# Mutational analysis of an antibody Fv designed against a bacterial ribosomal subunit interface protein

The target is a bacterial ribosomal subunit interface protein, with the sequence: MEIKYFAKNFQLTPQIEDYIDKKINKFLRLSKRILRARVELDFDPQFRDNKNFKVEIKLEVPGKDLCAVCQAKDLPLALDGVEKKMRAQLTDYKEKFIQKRRIKKEI

Starting Fv, numbered sequentially along each chain: VH: QVQLVQSGAEVKKPGASVKVSCKASGYTFTNYAINWVRQAPGQGLEWMGDIDMNSDKTQYDKKFQGRVTMTRDTSISTAYMELSRLRSDDTAVYYCARIMIRSEPGQGMDVWGQGTTVTVSS VL: DIQMTQSPSFLSASVGDRVTITCRASQGIIDFLAWYQQKPEKAPKRLIYAASNLDSGVPSRFSGSGSGTEFTLTISSLQPEDFATYYCQQNFLYPYTFGQGTKLEIK

A model of the two together, with the target as the first chain:
């Protein structure tokens, strides 16, 4: 799976990119149909409530893009939050995909 | 034997430049980033930047941006750090150290050069 | 930038003592932390990587623990050759940063 990173106002290390790569590749356990991933990271000390890190993940799947966003006081918390939100969306996507296949077969 | 060997001590005047070399042996040079870390007399360690030995990509601490250039020559397994417009507070021991690229997270610098003393005085 | 704060800055102990040095990160770094030992006029030597993994050739009396923002280096039975300055260092985000150091003196 191709993963692209865009970081604003800070620079990712190779080690944290590998860490995020591993988190995103785990999504393949929920759906094998993920085509691409885009990870956007931003740091802004002006963000509200000292939640200075923002992470957005977009997954390209057949029929739609799935998008999750999380803001937190540090990058690990933002990554954990966005991961949790994305798992929920992938689970919903998988269930709807299975339902569509069952309906098609009945017809 | 894995080893990083640095060039010898240098004495410079303010406003000059210095270029320190770091020659690698005993390992696959292009699997690593070379980091440059300095230590002023009686002070702690200060990271200056790194260079990916495969891609030639560099990252510099903002403090040195515009004064430092890190390069490499893969044919002789050597990294270089050049610091320009030297001042007296650039007097330090300059170390090179390696970090393996795309390894397990949280590595750090497992092999260090012996250090190169750079003295900047008028 | 992620600040790394070590405690204590100076420590005097006897051979055989158990010694603990702490390191605090200004924000979460997961376990992206290494510990180094530096003897006078020598290059630093890595002791521990990823917070808790002992480097090869390092005596088993050294151990590391922690994650997030709080980390410890422990020497279970201090030896005369352990006289040195110890540094923690984060490699989570650029720029990499070191703690200010802990100088360990043996009585």
């Amino acid at each position: 799976m191709e993963i692209k990173y865009f970081a604003k106002n800070f620079q990712l290390t190779p080690q944290i990119e590998d860490y995020i790569d591993k988190k995103i590749n785990k999504f393949l356990r929920l759906s094998k149909r993920i085509l691409r991933a885009r990870v956007e990271l931003d740091f802004d000390p002006q963000f509200r409530d000292n939640k200075n890190f923002k992470v957005e993940i977009k997954l390209e799947v057949p029929g739609k893009d799935l998008c999750a966003v999380c803001q937190a006081k540090d990058l690990p918390l933002a990554l954990d939050g966005v991961e949790k939100k994305m798992r929920a969306q992938l689970t919903d996507y998988k269930e709807k995909f299975i339902q569509k296949r069952r309906i098609k077969k009945e017809i | 034997q894995v080893q990083l060997v640095q060039s010898g001590a240098e004495v410079k005047k303010p406003g000059a430049s210095v270029k320190v070399s770091c020659k690698a042996s005993g390992y696959t040079f292009t699997n690593y980033a070379i980091n440059w870390v300095r230590q002023a007399p009686g002070q702690g360690l200060e990271w200056m930047g790194d260079i990916d030995m495969n891609s030639d990509k560099t990252q510099y601490d903002k403090k040195f941006q515009g004064r430092v250039t890190m390069t490499r020559d893969t044919s002789i397994s050597t990294a270089y750090m050049e610091l320009s417009r030297l001042r007296s507070d650039d007097t330090a021991v300059y170390y090179c150290a390696r970090i393996m690229i795309r390894s397990e997270p949280g590595q750090g610098m497992d092999v260090w050069g012996q250090g190169t003393t750079v003295t900047v005085s008028s | 930038d992620i600040q790394m704060t070590q405690s204590p800055s100076f420590l005097s102990a006897s051979v055989g003592d158990r010694v603990t040095i702490t390191c605090r990160a200004s924000q979460g770094i997961i376990d992206f932390l290494a510990w180094y030992q530096q003897k006078p006029e020598k290059a630093p030597k890595r002791l521990i990587y990823a917070a808790s993994n002992l480097d090869s050739g390092v005596p088993s009396r050294f151990s590391g623990s922690g994650s997030g923002t709080e980390f410890t280096l422990t020497i279970s039975s201090l030896q005369p050759e352990d006289f040195a300055t110890y540094y923690c260092q984060q490699n989570f985000l650029y720029p990499y940063t070191f703690g200010q150091g802990t100088k360990l003196e043996i009585k």

All structures and effects on binding described here are computational judgments drawn from a predicted interface, and none is measured.

## 1. Light leucine 93 to serine

Mutating light leucine 93 to serine gives a design that ranks worse than its parent, the starting Fv. Light Leu93, in CDR-L3, rests against Phe10 in a target loop, whereas the serine design cannot be placed reliably on the target. A small hydroxyl side chain is probably a poor substitute for leucine beside an aromatic ring. The parent is retained.

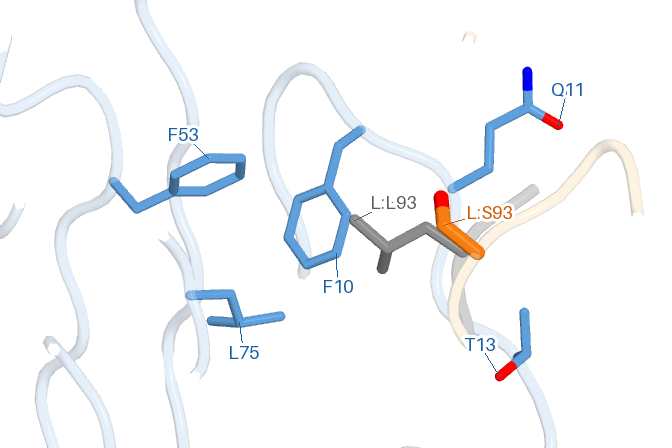
Light leucine 93 to serine near target Phe10, Phe53 and Leu75, with the old side chain gray, the new one orange and target residues blue. These views use one predicted model apiece and draw its polar contacts as dashes; a bond that most other predictions lack is treated as absent in the text.

## 2. Heavy glutamine 107 to alanine

Changing heavy glutamine 107 to alanine leaves predicted binding about the same. In CDR-H3, heavy Gln107 makes a backbone hydrogen bond to target Gln15, which alanine only grazes. Heavy Gly106 also loses its backbone bond to that glutamine, while light Tyr96 gains a hydrogen bond to it. The exchange may offset the losses, and the long side chain appears dispensable. The mutation is not kept.

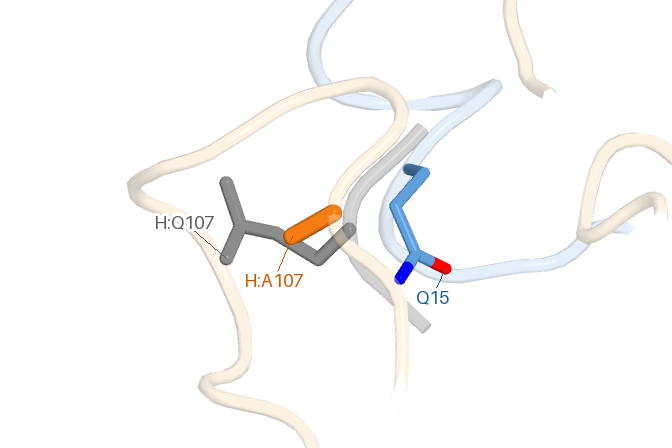
Heavy glutamine 107 to alanine, shown with target Gln15.

## 3. Heavy arginine 102 to serine and serine 103 to aspartate

Together, heavy arginine 102 to serine and heavy serine 103 to aspartate rank far worse. In the parent, heavy Arg102 forms salt bridges with target Glu17 and Asp21, and heavy Ser103 lightly contacts target Asp18. The double mutant yields no dependable complex. Removing a positive charge and adding a negative one beside this acidic stretch may cause repulsion, although the share of each mutation is unknown. Both are discarded.

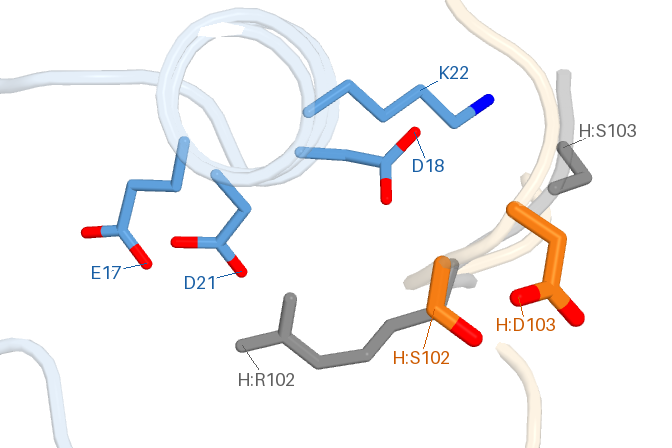
Heavy arginine 102 to serine and serine 103 to aspartate, with target Glu17, Asp18 and Asp21.

## 4. Heavy arginine 102 to histidine and glutamate 104 to glycine

Combining heavy arginine 102 to histidine with heavy glutamate 104 to glycine is predicted to boost binding. Heavy His102 hydrogen-bonds to target Asp18, replacing the salt bridges to Glu17 and Asp21. Heavy Glu104 only brushes target Gln15, and the glycine brushes both Gln15 and Asp18. Heavy Gln107 loses its backbone bond to target Gln15.

Removing a carboxylate near an acidic surface, or giving the loop more freedom, could outweigh the lost bonds, but this design alone cannot apportion the gain. It becomes the parent.

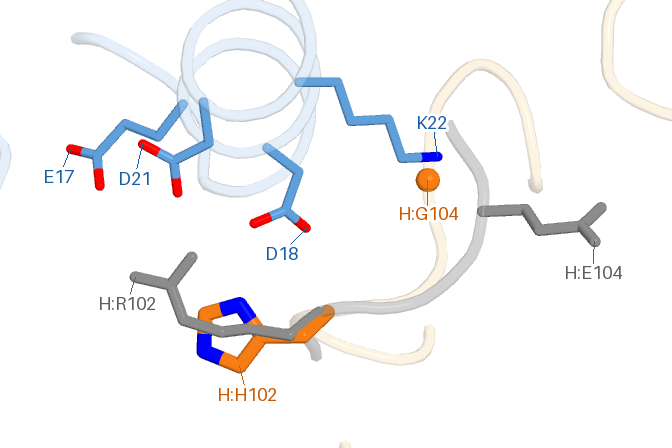
Heavy arginine 102 to histidine and glutamate 104 to glycine, with target Glu17, Asp18 and Asp21.

## 5. Light glycine 28 to methionine

The design carrying light glycine 28 to methionine ranks far worse. Light Gly28, in CDR-L1, makes a backbone hydrogen bond to Asp74 in a target loop, and with methionine the Fv has no well-defined placement. Glycine may allow a close approach or backbone shape that a side chain hinders. The parent stands.

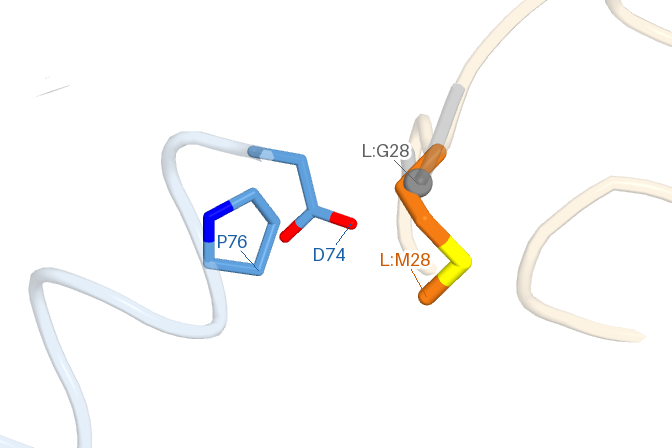
Light glycine 28 to methionine, beside target Asp74 and Pro76.

## 6. Light isoleucine 30 to proline and phenylalanine 92 to leucine

Light isoleucine 30 to proline, paired with light phenylalanine 92 to leucine, is predicted to diminish binding. Light Pro30 preserves the packing against target Tyr19 and Pro76. Light Leu92 keeps the backbone hydrogen bond to target Thr13 and the contacts with Ile16 and Pro76, but no longer reaches target Leu75. Poorer filling of this hydrophobic patch is a plausible cause, though proline may also strain CDR-L1. Neither mutation is carried forward.

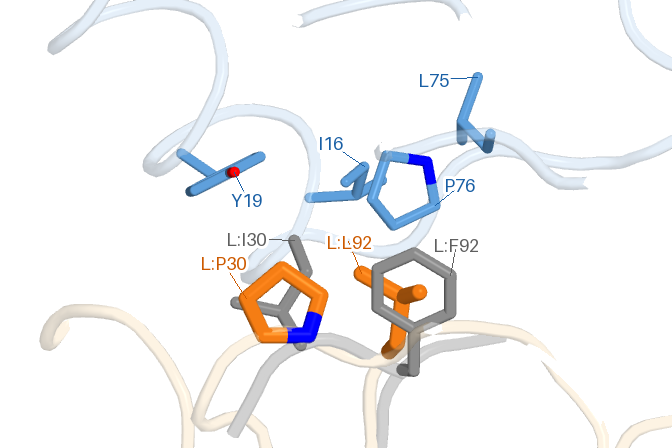
Light isoleucine 30 to proline and phenylalanine 92 to leucine, with target Ile16, Tyr19, Leu75 and Pro76.

## 7. Heavy histidine 102 to arginine

Reverting heavy histidine 102 to arginine ranks level with the parent. The hydrogen bond to target Asp18 gives way to a marginal contact, and the original salt bridges do not return. This design differs from the starting Fv only by heavy Gly104, so the gain in design 4 appears to come mainly from replacing that glutamate. Histidine stays in the parent.

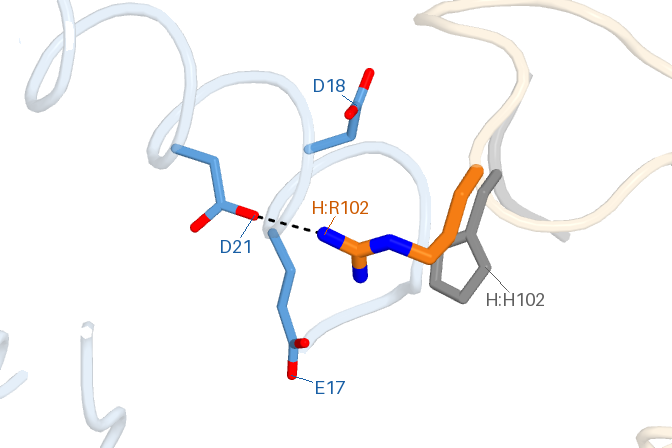
Heavy histidine 102 to arginine, near target Glu17, Asp18 and Asp21.

## 8. Heavy glycine 106 to asparagine

With heavy glycine 106 changed to asparagine, the design ranks better. Either residue at this CDR-H3 position makes only glancing contact with target Gln15, and heavy His102 loses its hydrogen bond to target Asp18. The contacts do not explain the improvement. This design becomes the parent.

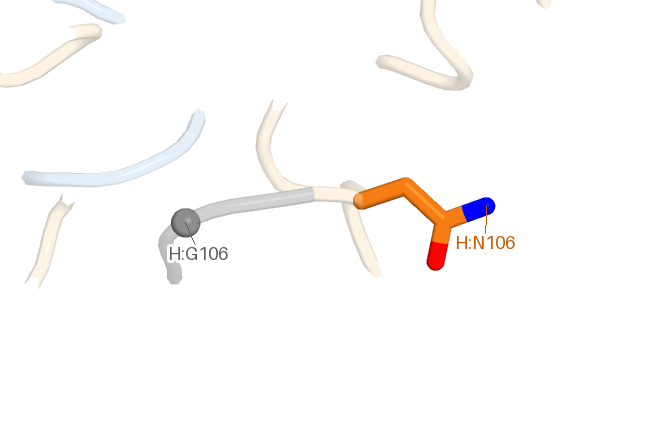
Heavy glycine 106 to asparagine, with the old binder laid onto the new pose and no target residue close enough to draw.

## 9. Light isoleucine 30 to glutamate

Mutation of light isoleucine 30 to glutamate is predicted to diminish binding sharply. Light Ile30 lies against target Tyr19 and Pro76, both in helices, whereas the glutamate design gives no trustworthy arrangement. Burying a carboxylate against these rings would probably cost hydration without supplying a partner charge. Isoleucine is retained.

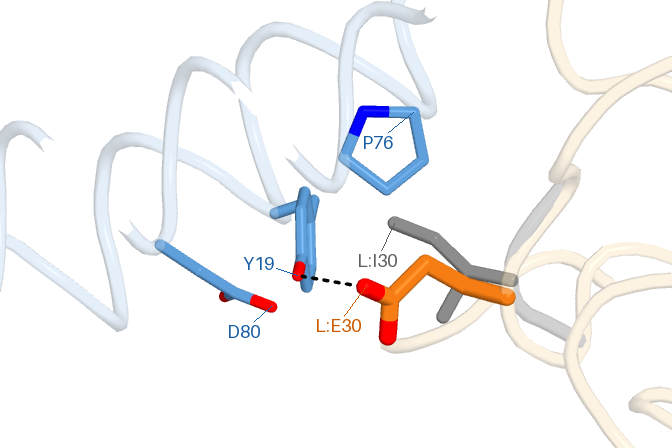
Light isoleucine 30 to glutamate, with target Tyr19, Pro76 and Asp80.

## 10. Heavy lysine 57 to histidine

Heavy lysine 57 to histidine ranks far worse than the parent. The lysine, in CDR-H2, only skims target Gln11, yet the position of the Fv becomes uncertain once histidine replaces it. So slight a contact does not account for so large a drop. The mutation is dropped.

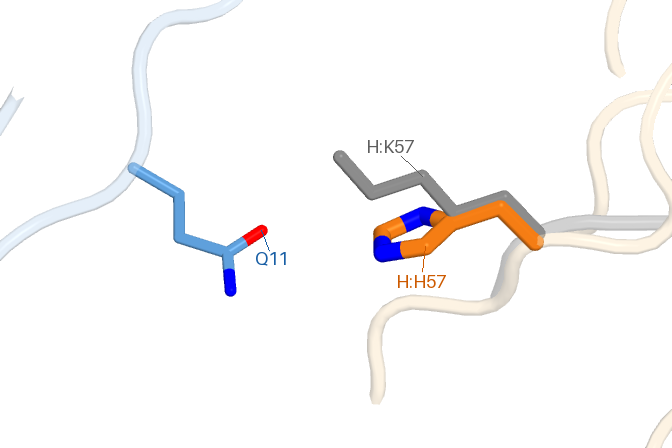
Heavy lysine 57 to histidine near target Gln11, with the variant laid onto the parent's pose.

## 11. Light tyrosine 94 to serine

Changing light tyrosine 94 to serine produces a far worse ranking. Light Tyr94, in CDR-L3, lies along target Gln11, Leu12, Thr13 and Pro14, where a loop enters a helix. The serine design docks differently, with light Ser94 making a backbone hydrogen bond to target Asp74. The broad ring likely helps hold the original orientation, and the parent is kept.

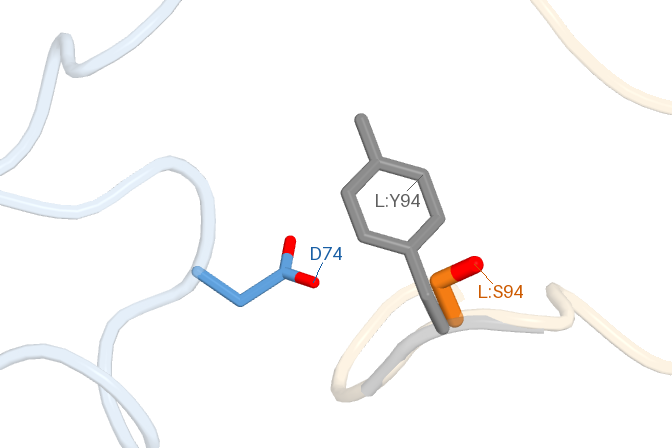
Light tyrosine 94 to serine near target Asp74, with the old binder laid onto the new pose.

## 12. Heavy asparagine 106 to lysine

Heavy asparagine 106 to lysine has no appreciable effect on predicted binding. The faint contact with target Gln15 disappears, and lysine finds no consistent partner. Elsewhere, heavy His102 regains its hydrogen bond to target Asp18, and light Gln27 settles against Phe53 in a target strand. An amide is apparently not required at heavy position 106, though the parent keeps asparagine.

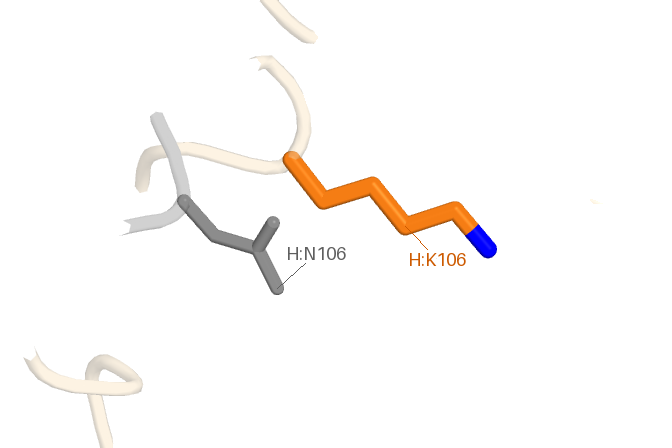
Heavy asparagine 106 to lysine, with no target residue close enough to draw.

## 13. Light isoleucine 30 to glutamate and phenylalanine 32 to tyrosine

A design combining light isoleucine 30 to glutamate and light phenylalanine 32 to tyrosine ranks far worse. In the parent, light Ile30 covers target Tyr19 and Pro76, while light Phe32 meets Gln15, Ile16 and Tyr19 along a target helix. No reliable complex emerges for the mutant. Because the glutamate alone causes a large drop in design 9, the effect of the tyrosine cannot be judged. Neither is adopted.

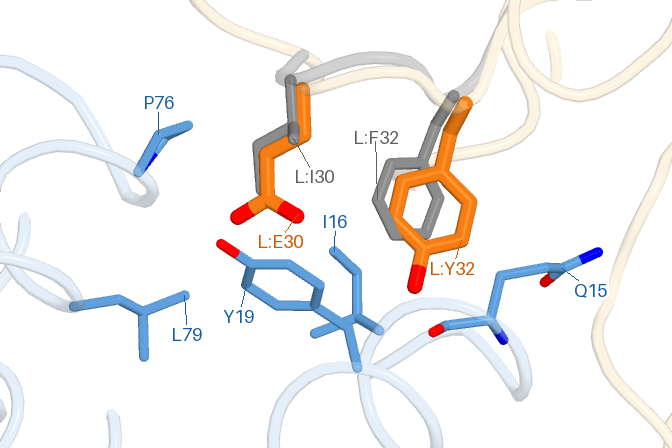
Light isoleucine 30 to glutamate and phenylalanine 32 to tyrosine, laid onto the parent's pose near target Gln15, Ile16, Tyr19 and Pro76.

## 14. Light glycine 28 to serine

Light glycine 28 to serine is predicted to diminish binding. The serine leans on target Pro76, but the backbone hydrogen bond to target Asp74 is lost. The penalty is milder than that of methionine, consistent with a tight site where even a small side chain displaces the backbone. Glycine remains.

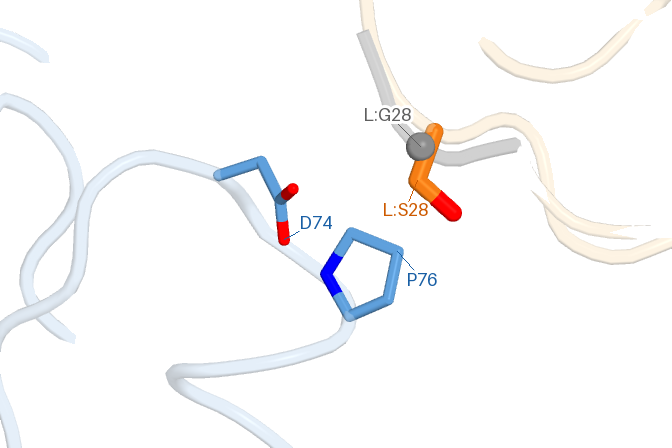
Light glycine 28 to serine, beside target Asp74 and Pro76.

## 15. Heavy isoleucine 99 to leucine and light phenylalanine 92 to arginine

Introduced together, heavy isoleucine 99 to leucine and light phenylalanine 92 to arginine rank far worse. Heavy Ile99, in CDR-H3, hardly reaches target Gln15. Light Phe92, by contrast, sits against target Ile16, Leu75 and Pro76 and has a backbone bond to Thr13. The mutant cannot be positioned with confidence. A charge in the hydrophobic patch is the likelier cause, although it is not tested alone. The parent is unchanged.

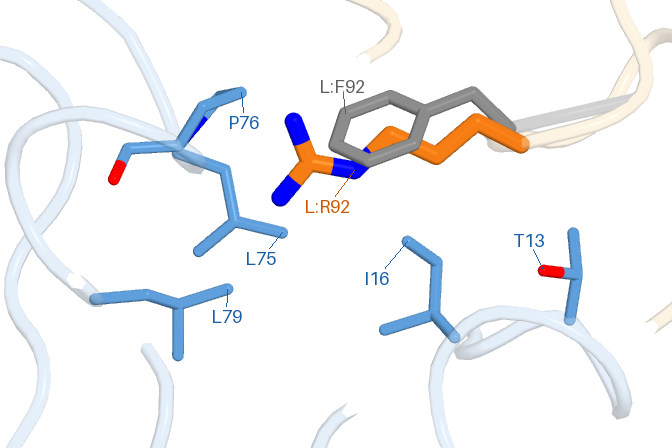
Light phenylalanine 92 to arginine, laid onto the parent's pose near target Thr13, Ile16, Leu75 and Pro76.

## 16. Light phenylalanine 92 to tyrosine

Mutating light phenylalanine 92 to tyrosine is predicted to diminish binding greatly. The parent's packing against target Ile16, Leu75 and Pro76 and its backbone bond to Thr13 give way to an uncertain placement. Tyrosine adds only a hydroxyl, which suggests that the patch lacks either room or a partner for a polar group. Phenylalanine is kept.

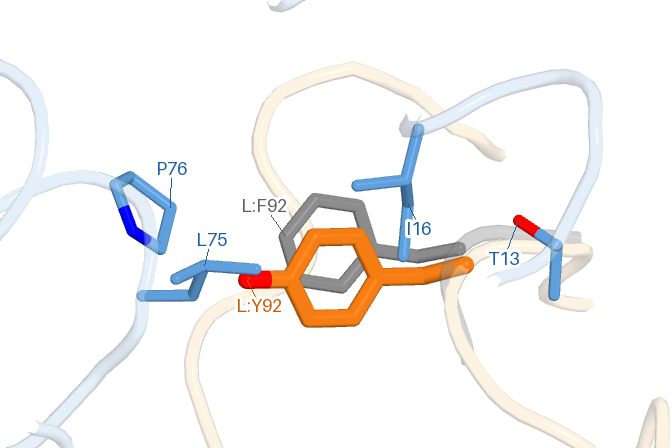
Light phenylalanine 92 to tyrosine, with target Thr13, Ile16, Leu75 and Pro76.

## 17. Light asparagine 91 to tyrosine

Light asparagine 91 to tyrosine ranks better than the parent. At this CDR-L3 position, both side chains lie against target Gln15. The ring may offer the glutamine a broader surface, though the unchanged partner leaves the reason unsettled. The mutation is carried forward.

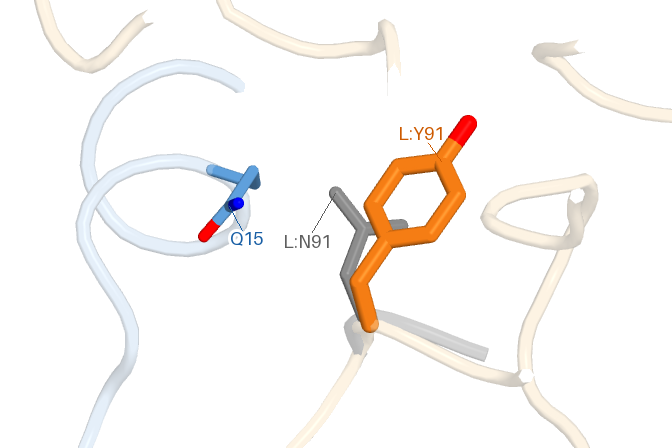
Light asparagine 91 to tyrosine, next to target Gln15.

## 18. Light tyrosine 94 to valine

The design with light tyrosine 94 to valine ranks far worse. Tyrosine spans target Gln11, Leu12 and Thr13, whereas valine reaches only Gln11. Heavy Asn106 gains packing and a hydrogen bond with target Gln15, but light Tyr91 loses its packing there, and heavy Pro105 no longer rests on target Gln15 and Asp18. Taken with the serine result, this suggests that the site needs the reach of the tyrosine, and that hydrophobicity alone is insufficient. The parent is retained.

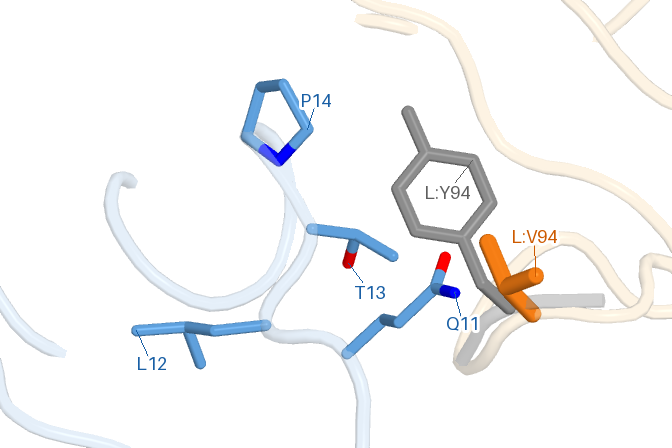
Light tyrosine 94 to valine, with target Gln11, Leu12, Thr13 and Pro14.

## The best design and what the predictions favor

Design 17 is the best overall and ranks far better than the starting Fv. It carries heavy arginine 102 to histidine, heavy glutamate 104 to glycine, heavy glycine 106 to asparagine and light asparagine 91 to tyrosine.

Its sequence is: VH: QVQLVQSGAEVKKPGASVKVSCKASGYTFTNYAINWVRQAPGQGLEWMGDIDMNSDKTQYDKKFQGRVTMTRDTSISTAYMELSRLRSDDTAVYYCARIMIHSGPNQGMDVWGQGTTVTVSS VL: DIQMTQSPSFLSASVGDRVTITCRASQGIIDFLAWYQQKPEKAPKRLIYAASNLDSGVPSRFSGSGSGTEFTLTISSLQPEDFATYYCQQYFLYPYTFGQGTKLEIK

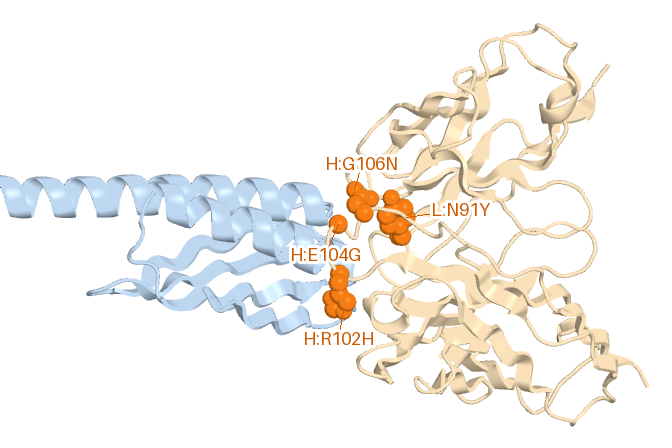
The whole final complex, with the target pale blue, the binder pale orange and side chains that differ from the start as orange spheres.

The predictions favor an interface carried mainly by nonpolar and aromatic residues of the light chain. Light Phe92 covers target Ile16, Leu75 and Pro76, light Ile30 meets target Tyr19 and Pro76, and light Leu93 lies against target Phe10 and Phe53. Tyrosine is preferred at light 94, along target Gln11 to Thr13, and at light 91, against target Gln15, which light Phe32 and Tyr96 also engage. Glycine is favored at light 28, where it keeps the backbone bond to target Asp74.

The heavy chain adds packing through Gln59, Ile101 and Pro105, and parts of its CDR-H3 are more permissive. Glycine is favored over glutamate at heavy 104, and with it histidine and arginine serve about equally at 102. Asparagine is preferred to glycine at heavy 106, with lysine comparable.

The predictions argue against polar or charged groups at light 30, 92 and 93, small residues at light 94 and added bulk at light 28. Acidic heavy residues facing target Glu17, Asp18 and Asp21 also appear unfavorable. Lysine is strongly preferred to histidine at heavy 57, so a position with little contact cannot be assumed free to change.